Scientist: The target is a GST N-terminal domain-containing protein from Hyphomicrobiales: MLKLELIHKWACPYSARVRDFIEERGLQDRIAYLEVNETEGAKDRLAQLTGKTQVPCLVVDGEPILESRDIIQWLEQNTGGAQGAARA

The starting nanobody, numbered sequentially along its chain, is: EVQLVESGGGLVQPGGSLTLSCAASGFTFSNYAMAWYRQAPGKKRELVAGISRDGGTDYMDSVKGRFTISRDNAKNSVYLQMNSLRAEDTAVYYCAAKLSPRIFRTYWGQGTLVTVSS

The two are predicted to dock like this:
């Protein structure tokens, strides 16, 4: 099972966009959430992985993905997204 | 009991200004981040502006320079100053709070309608 961590800021619109997508798809239980203002060490981990302060950041088995668009695309492709023509 | 009550919505012409207010009660207001979301007809609700307990702010790109979020901890209130309003800003605006670092739950107000129209 992949380890998925979302390093985010609750009040950030781009972090919220990723969180809203996760909730829409019912993926919350697969994500460890590290809020940069509330979680000890989250800022340090973000800097260590990316060299940046940018949120949101999805960490996939230790590998960071930045940019909310790219994060959502990865989640859609890798966590049970339907192939576009199928609907259940 | 947690309550968030928005006010200040209304009809305004493009280029105009409005100030939204959110009165909070039922929790220690100064300890928590606050945000304004909006939902336009037919669209998903989106976070527009947020403010941390320490006053740090974040904005959606399309509102930067036009909208200002602020808080007054003595009045248990958060505000959204909206300037240079555009038709695309038409939406119901919601005050939101995150009240627990351990429980990922957002509390919502009932919303206030902003209509930007000629």
């Amino acid at each position: 099972m992949l380890k998925l961590e979302l390093i985010h800021k609750w009040a950030c619109p781009y972090s919220a966009r990723v969180r809203d997508f996760i909730e829409e798809r019912g993926l919350q239980d697969r994500i460890a959430y590290l809020e940069v203002n509330e979680t000890e060490g989250a800022k340090d981990r973000l800097a260590q992985l990316t060299g940046k302060t940018q949120v949101p950041c999805l960490v996939v088995d230790g590998e960071p993905i930045l940019e909310s668009r790219d994060i959502i695309q990865w989640l859609e492709q890798n966590t049970g997204g339907a192939q576009g023509a199928a609907r259940a | 009991e947690v309550q968030l009550v928005e006010s200040g919505g209304g009809l305004v012409q493009p280029g105009g200004s409005l100030t939204l207010s959110c009165a909070a009660s039922g929790f220690t207001f100064s300890n928590y981040a606050m945000a304004w979301y909006r939902q336009a007809p037919g669209k998903k609700r989106e976070l527009v502006a947020g403010i941390s307990r320490d006053g740090g702010t974040d904005y959606m790109d399309s509102v930067k320079g036009r909208f200002t979020i602020s808080r007054d901890n003595a009045k248990n209130s958060v505000y959204l100053q909206m300037n240079s309003l555009r038709a695309e800003d038409t939406a119901v605006y919601y005050c939101a709070a995150k009240l627990s670092p351990r429980i990922f739950r957002t509390y919502w107000g009932q919303g206030t309608l902003v209509t930007v129209s000629s």

Colleague: All structures and binding changes here come from a model's predictions for each variant, not from measurements.

Scientist: The first round pairs R53K in the binder's CDR2 loop with F104A in CDR3. What happens?

Colleague: Predicted binding is much weaker. F104 rests against the target's H8 and R19, whereas alanine only grazes its E23. Position 53 loses a faint touch on target N37, the pose shifts, and binder K98 gives up its salt bridge to target E38 and ends up near the like-charged R19. Losing the aromatic ring may be the larger cost, but the pair cannot be separated.

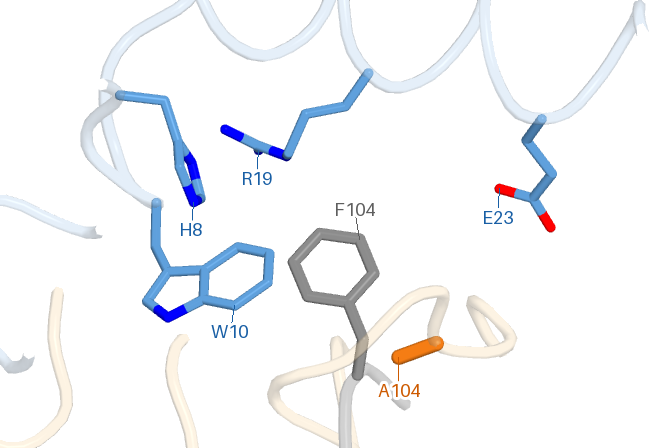
F104A is shown with target H8, W10, R19 and E23, with the old side chain gray, the new one orange and target residues blue. Each close-up shows one of several predicted models, with close polar atoms joined by dashes; some don't hold up in repeat predictions, and the text doesn't count them.

Scientist: Back on the starting sequence, what does G50Y in CDR2 do?

Colleague: It ranks far worse. G50 lies just within reach of the target's A11, and with tyrosine there the binder cannot be placed reliably. Glycine has no side chain, so a large ring probably lacks room.

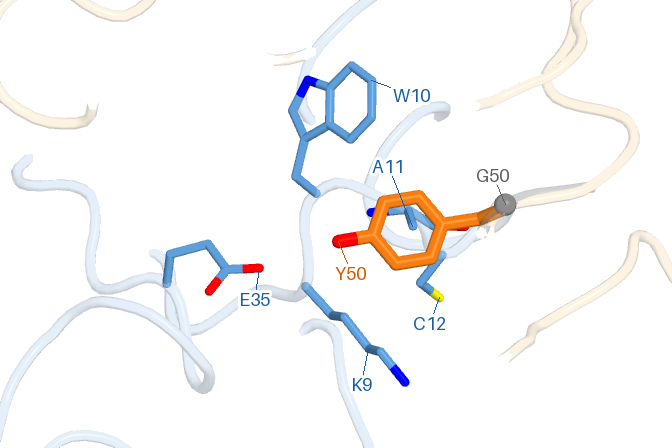
G50Y is laid onto the earlier pose beside target K9, W10, A11, C12 and E35.

Scientist: How about M34F in CDR1 with T106M in CDR3?

Colleague: That is expected to hurt considerably. Both original residues only brush the target's W10. Afterward, F34 makes a backbone hydrogen bond to it and M106 lies against it, but the pose moves and binder L47 leaves target C12. Closer contact with W10 is apparently not enough by itself.

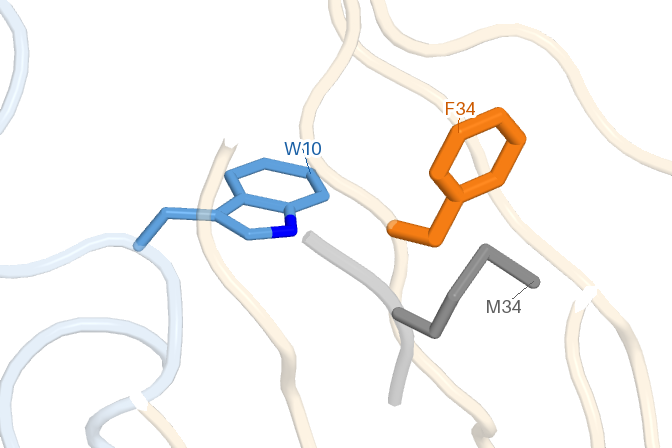
M34F appears with target W10.

Scientist: And Y59F in CDR2 together with A97L in CDR3?

Colleague: The variant ranks much worse. Y59 lightly touches the target's P13, and A97 its W10; once they are replaced, no dependable pose emerges. Either the missing hydroxyl or leucine's bulk could disturb the loops, though such faint contacts do not settle the cause.

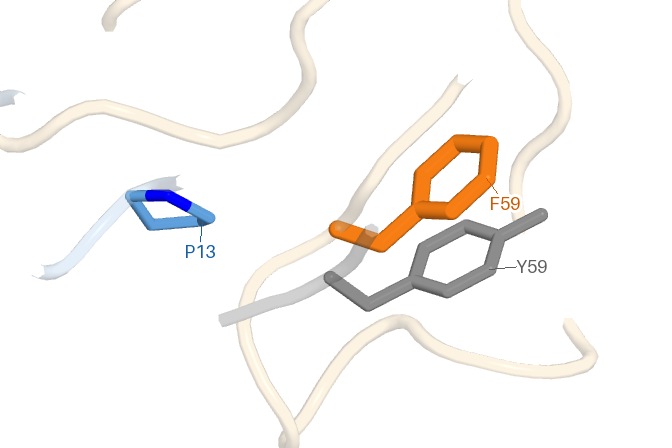
Y59F is drawn next to target P13.

Scientist: This round makes two replacements in CDR2, G50I and D58Y. How does it fare?

Colleague: Predicted binding is far weaker. D58 sits against the target's K9 and C12 and forms a salt bridge with that lysine, while the variant has no trustworthy placement. Tyrosine removes the charge, but isoleucine also fills position 50, where added bulk is already suspect.

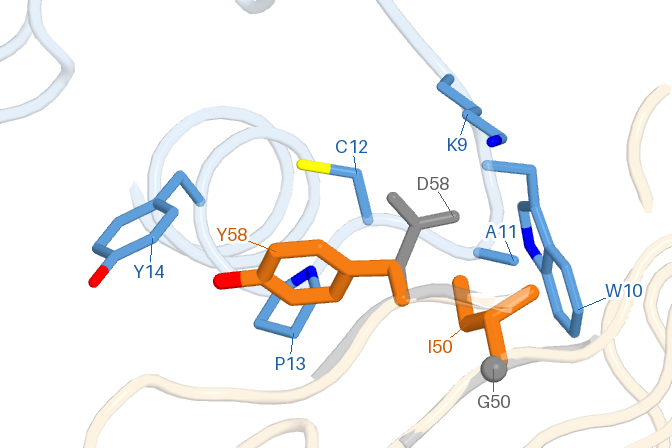
D58Y and G50I are overlaid on the earlier pose, along the target stretch from K9 to Y14.

Scientist: What about A33V alone, in CDR1?

Colleague: It is expected to hurt badly. A33 lies directly against the target's W10, and with valine the model finds no convincing arrangement. Valine adds just two carbons, so the fit against the tryptophan ring seems too close for a branched side chain.

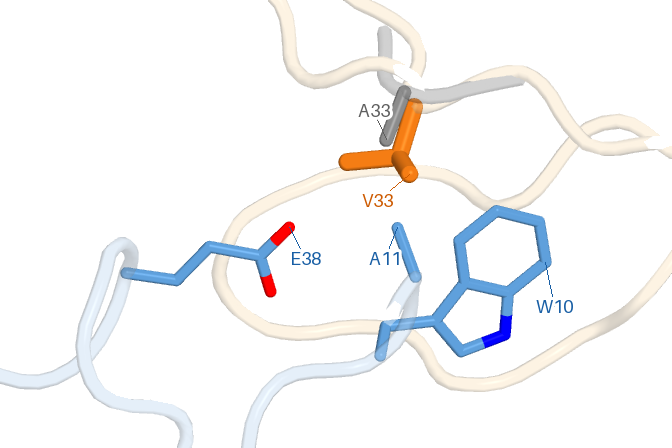
A33V is placed on the earlier pose with target W10, A11 and E38.

Scientist: What comes of K98W and R105L, both in CDR3?

Colleague: They rank worse. K98 leans on the target's W10 and pairs its charge with E38; tryptophan keeps the first contact and loses the second. Position 105 has no lasting contact either way. Elsewhere, binder L47, D58 and F104 lose their packing against target C12, K9 and H8, respectively, perhaps to accommodate the larger ring.

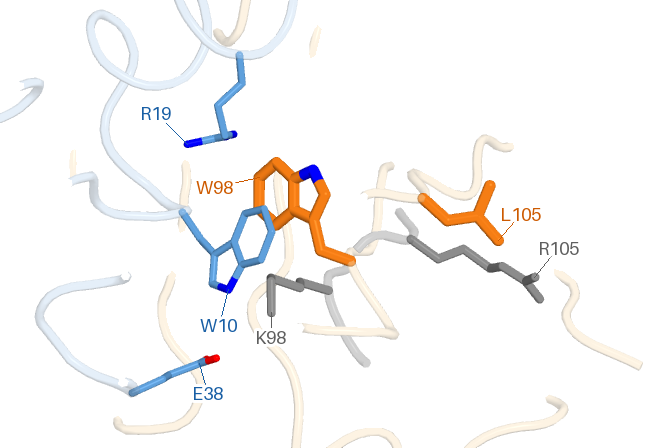
K98W and R105L are shown with target W10, R19 and E38.

Scientist: And K98E with A96V, in the same loop?

Colleague: Predicted binding is weaker. Both new residues press on the target's W10, but position 98 loses its salt bridge to target E38. Binder R53 pairs with E38 instead, and binder R45 with target D20 and E23, yet these gains do not rescue the design. An acid near E38 may be unfavorable, although valine could share the blame.

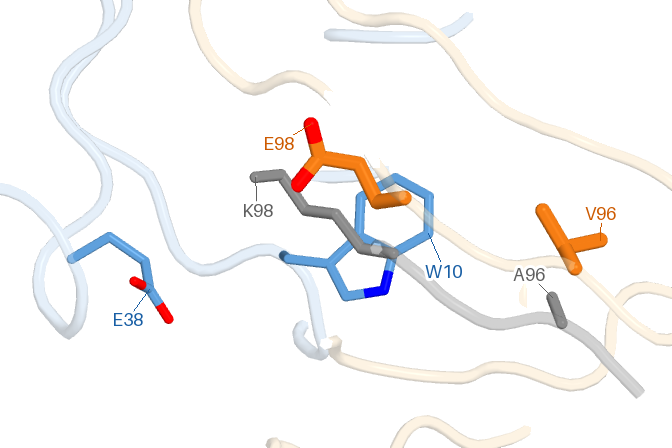
K98E and A96V appear beside target W10 and E38.

Scientist: How does the binder take A33M in CDR1 plus D58Q in CDR2?

Colleague: It ranks far worse, and its position on the target becomes uncertain. Methionine enlarges the residue facing target W10, while neutral glutamine cannot make a salt bridge to target K9. Given A33V, crowding at 33 could be enough to explain this.

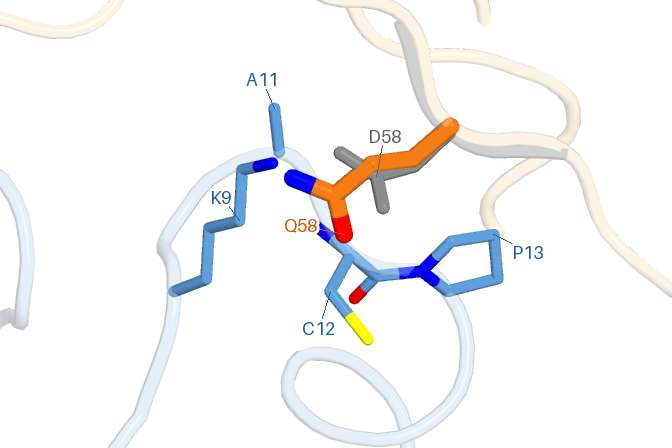
D58Q is superimposed on the earlier pose near target K9, A11, C12 and P13.

Scientist: What does K98L in CDR3 do on its own?

Colleague: Predicted binding is stronger, and this becomes the working design. Leucine stays against the target's W10 without the salt bridge to E38. The pose shifts: the binder's framework Y37 now hydrogen bonds to target D20, and its R53 meets E38, while its A35 leaves W10 and its L47 leaves target A11 and C12. A medium-sized hydrophobic side chain plausibly suits W10 better than a charged or very large one, though the tryptophan and glutamate variants each carry a second replacement.

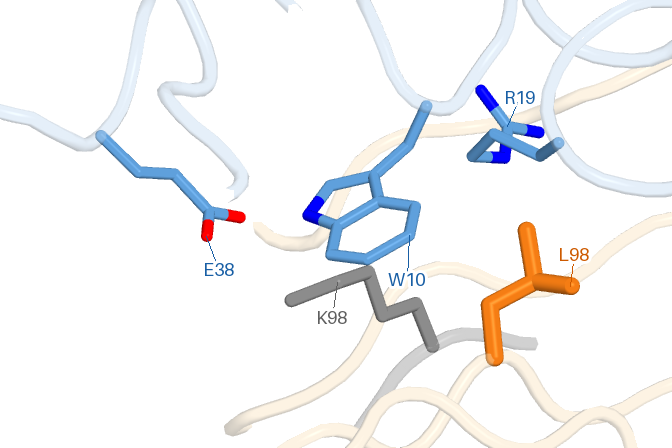
K98L is drawn with target W10, R19 and E38.

Scientist: With L98 carried forward, what is the effect of D54N in CDR2?

Colleague: It ranks much worse than the working design. Neither residue holds a contact with the target, so there is no direct explanation. Binder R53, S100 and I103 lose contact with target E38, W10 and Q28, respectively, while binder F104 gains Q28. Removing the charge may alter the loop indirectly.

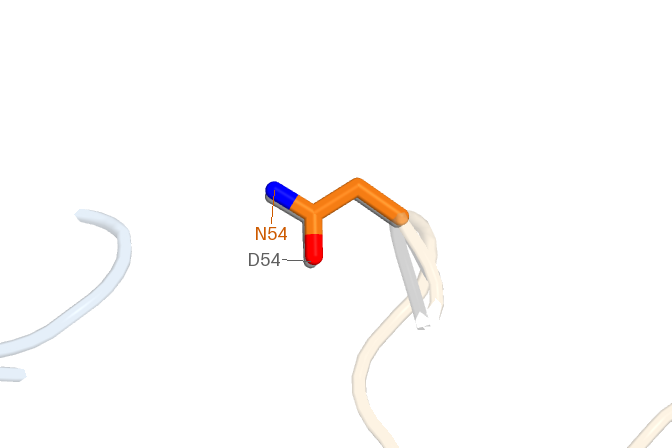
D54N is shown with the old binder laid onto the new pose and no target residue close enough to draw.

Scientist: What about the CDR3 neighbors L99I and S100L?

Colleague: They are expected to help, and both join the working design. Position 99 stays clear of the target, while leucine takes over serine's contact with target W10, offering the ring more nonpolar surface. Binder F104 gains a backbone hydrogen bond to target Q28, although framework K44 and D61 lose their polar links to target E24 and Y14. S100L looks the likelier contributor, but it is not tested alone.

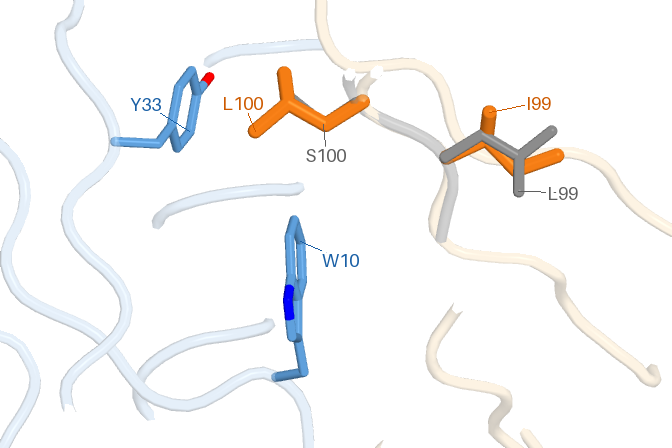
S100L and L99I appear with target W10 and Y33.

Scientist: How do D58W in CDR2 and I103S in CDR3 compare with that?

Colleague: Predicted binding is far weaker. In the working design, D58 nestles against target A11, C12 and P13, and I103 against Q28. The variant yields no reliable complex. Tryptophan may crowd one patch while serine leaves the other underfilled.

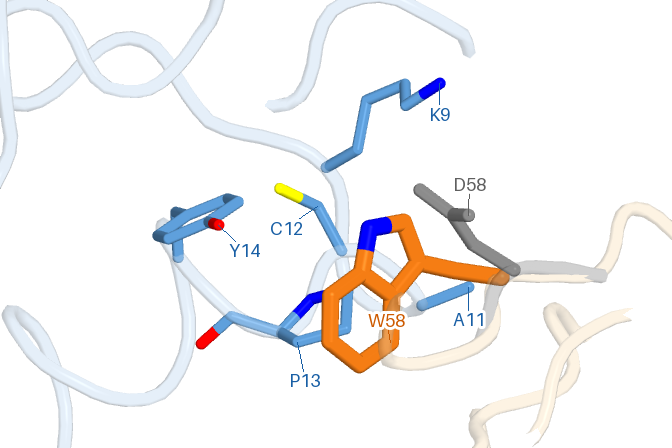
D58W is laid over the earlier pose with target K9, A11, C12, P13 and Y14.

Scientist: And G56V in CDR2 with P101R in CDR3?

Colleague: That ranks better, so the working design keeps both. G56 skims the target's A11, and valine also skims N37. Position 101 has no persistent contact before or after. These small differences do not explain the gain or show which replacement matters.

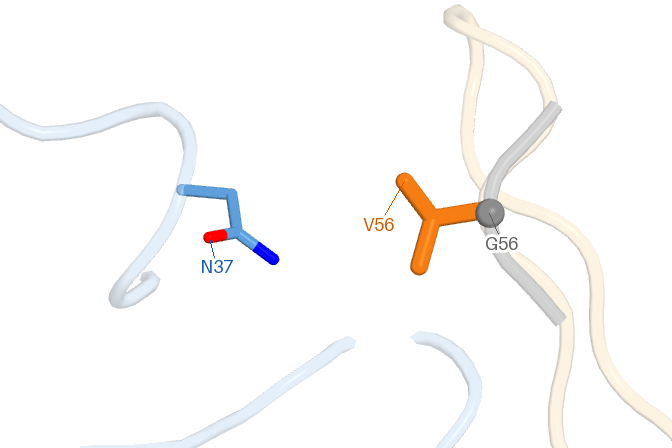
G56V is shown near target N37.

Scientist: What happens when L98K and L100S restore two original CDR3 residues?

Colleague: The reversal is expected to hurt greatly. L100 by now lies against target W10 and Y33, and serine holds neither. K98 still meets W10 and regains its salt bridge to target E38, but binder R53 loses its own bridge to that residue. This supports the value of the leucines as a pair, and they stay.

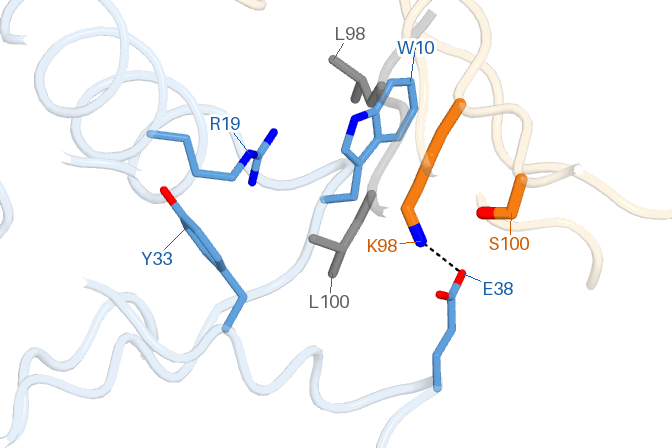
L98K and L100S are drawn with target W10, R19, Y33 and E38.

Scientist: What do R53H and D58I in CDR2 give?

Colleague: Much weaker predicted binding. Histidine still touches the target's E38, but a hydrogen bond replaces arginine's salt bridge. Isoleucine keeps target A11 while losing C12 and P13, and the pose shifts. Either the lost charge pairing or a poorer fit at 58 could be responsible.

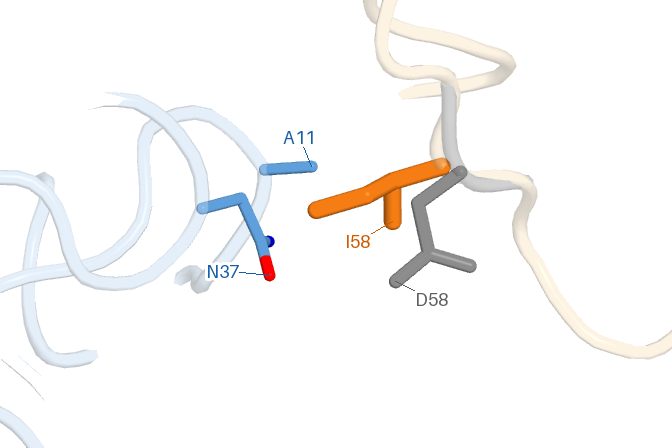
D58I appears beside target A11 and N37, with the old binder laid onto the new pose.

Scientist: Which design is best overall?

Colleague: The one carrying G56V, K98L, L99I, S100L and P101R, which ranks far better than the start and has a confidently predicted interface: EVQLVESGGGLVQPGGSLTLSCAASGFTFSNYAMAWYRQAPGKKRELVAGISRDGVTDYMDSVKGRFTISRDNAKNSVYLQMNSLRAEDTAVYYCAALILRRIFRTYWGQGTLVTVSS

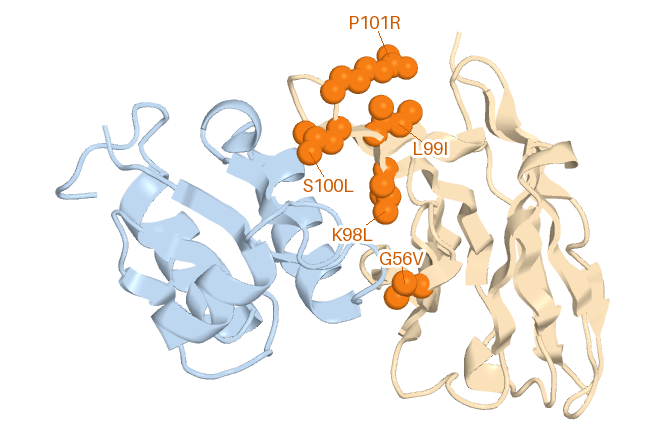
The whole final complex shows the target in pale blue, the binder in pale orange and side chains that differ from the start as orange spheres.

Scientist: So what does this target want from a binder?

Colleague: The predictions favor a nonpolar surround for the target's W10: a small alanine at binder position 33, leucines at 98 and 100, and an aromatic F104. The last two also reach target Y33, and F104 lies against R19. Around that center, binder R53 pairs with target E38, while binder Y37, T106 and the F104 backbone hydrogen bond to target D20, E23 and Q28, respectively. Binder L47 and I103 add nonpolar packing, and its compact D58 fits along target A11 to P13.

They disfavor added bulk at binder positions 33 and 50, charge at 98, and asparagine in place of D54, even though that residue makes no steady contact. Keeping R53, D58 and F104 also looks prudent, with the caution that each is only ever replaced alongside another residue.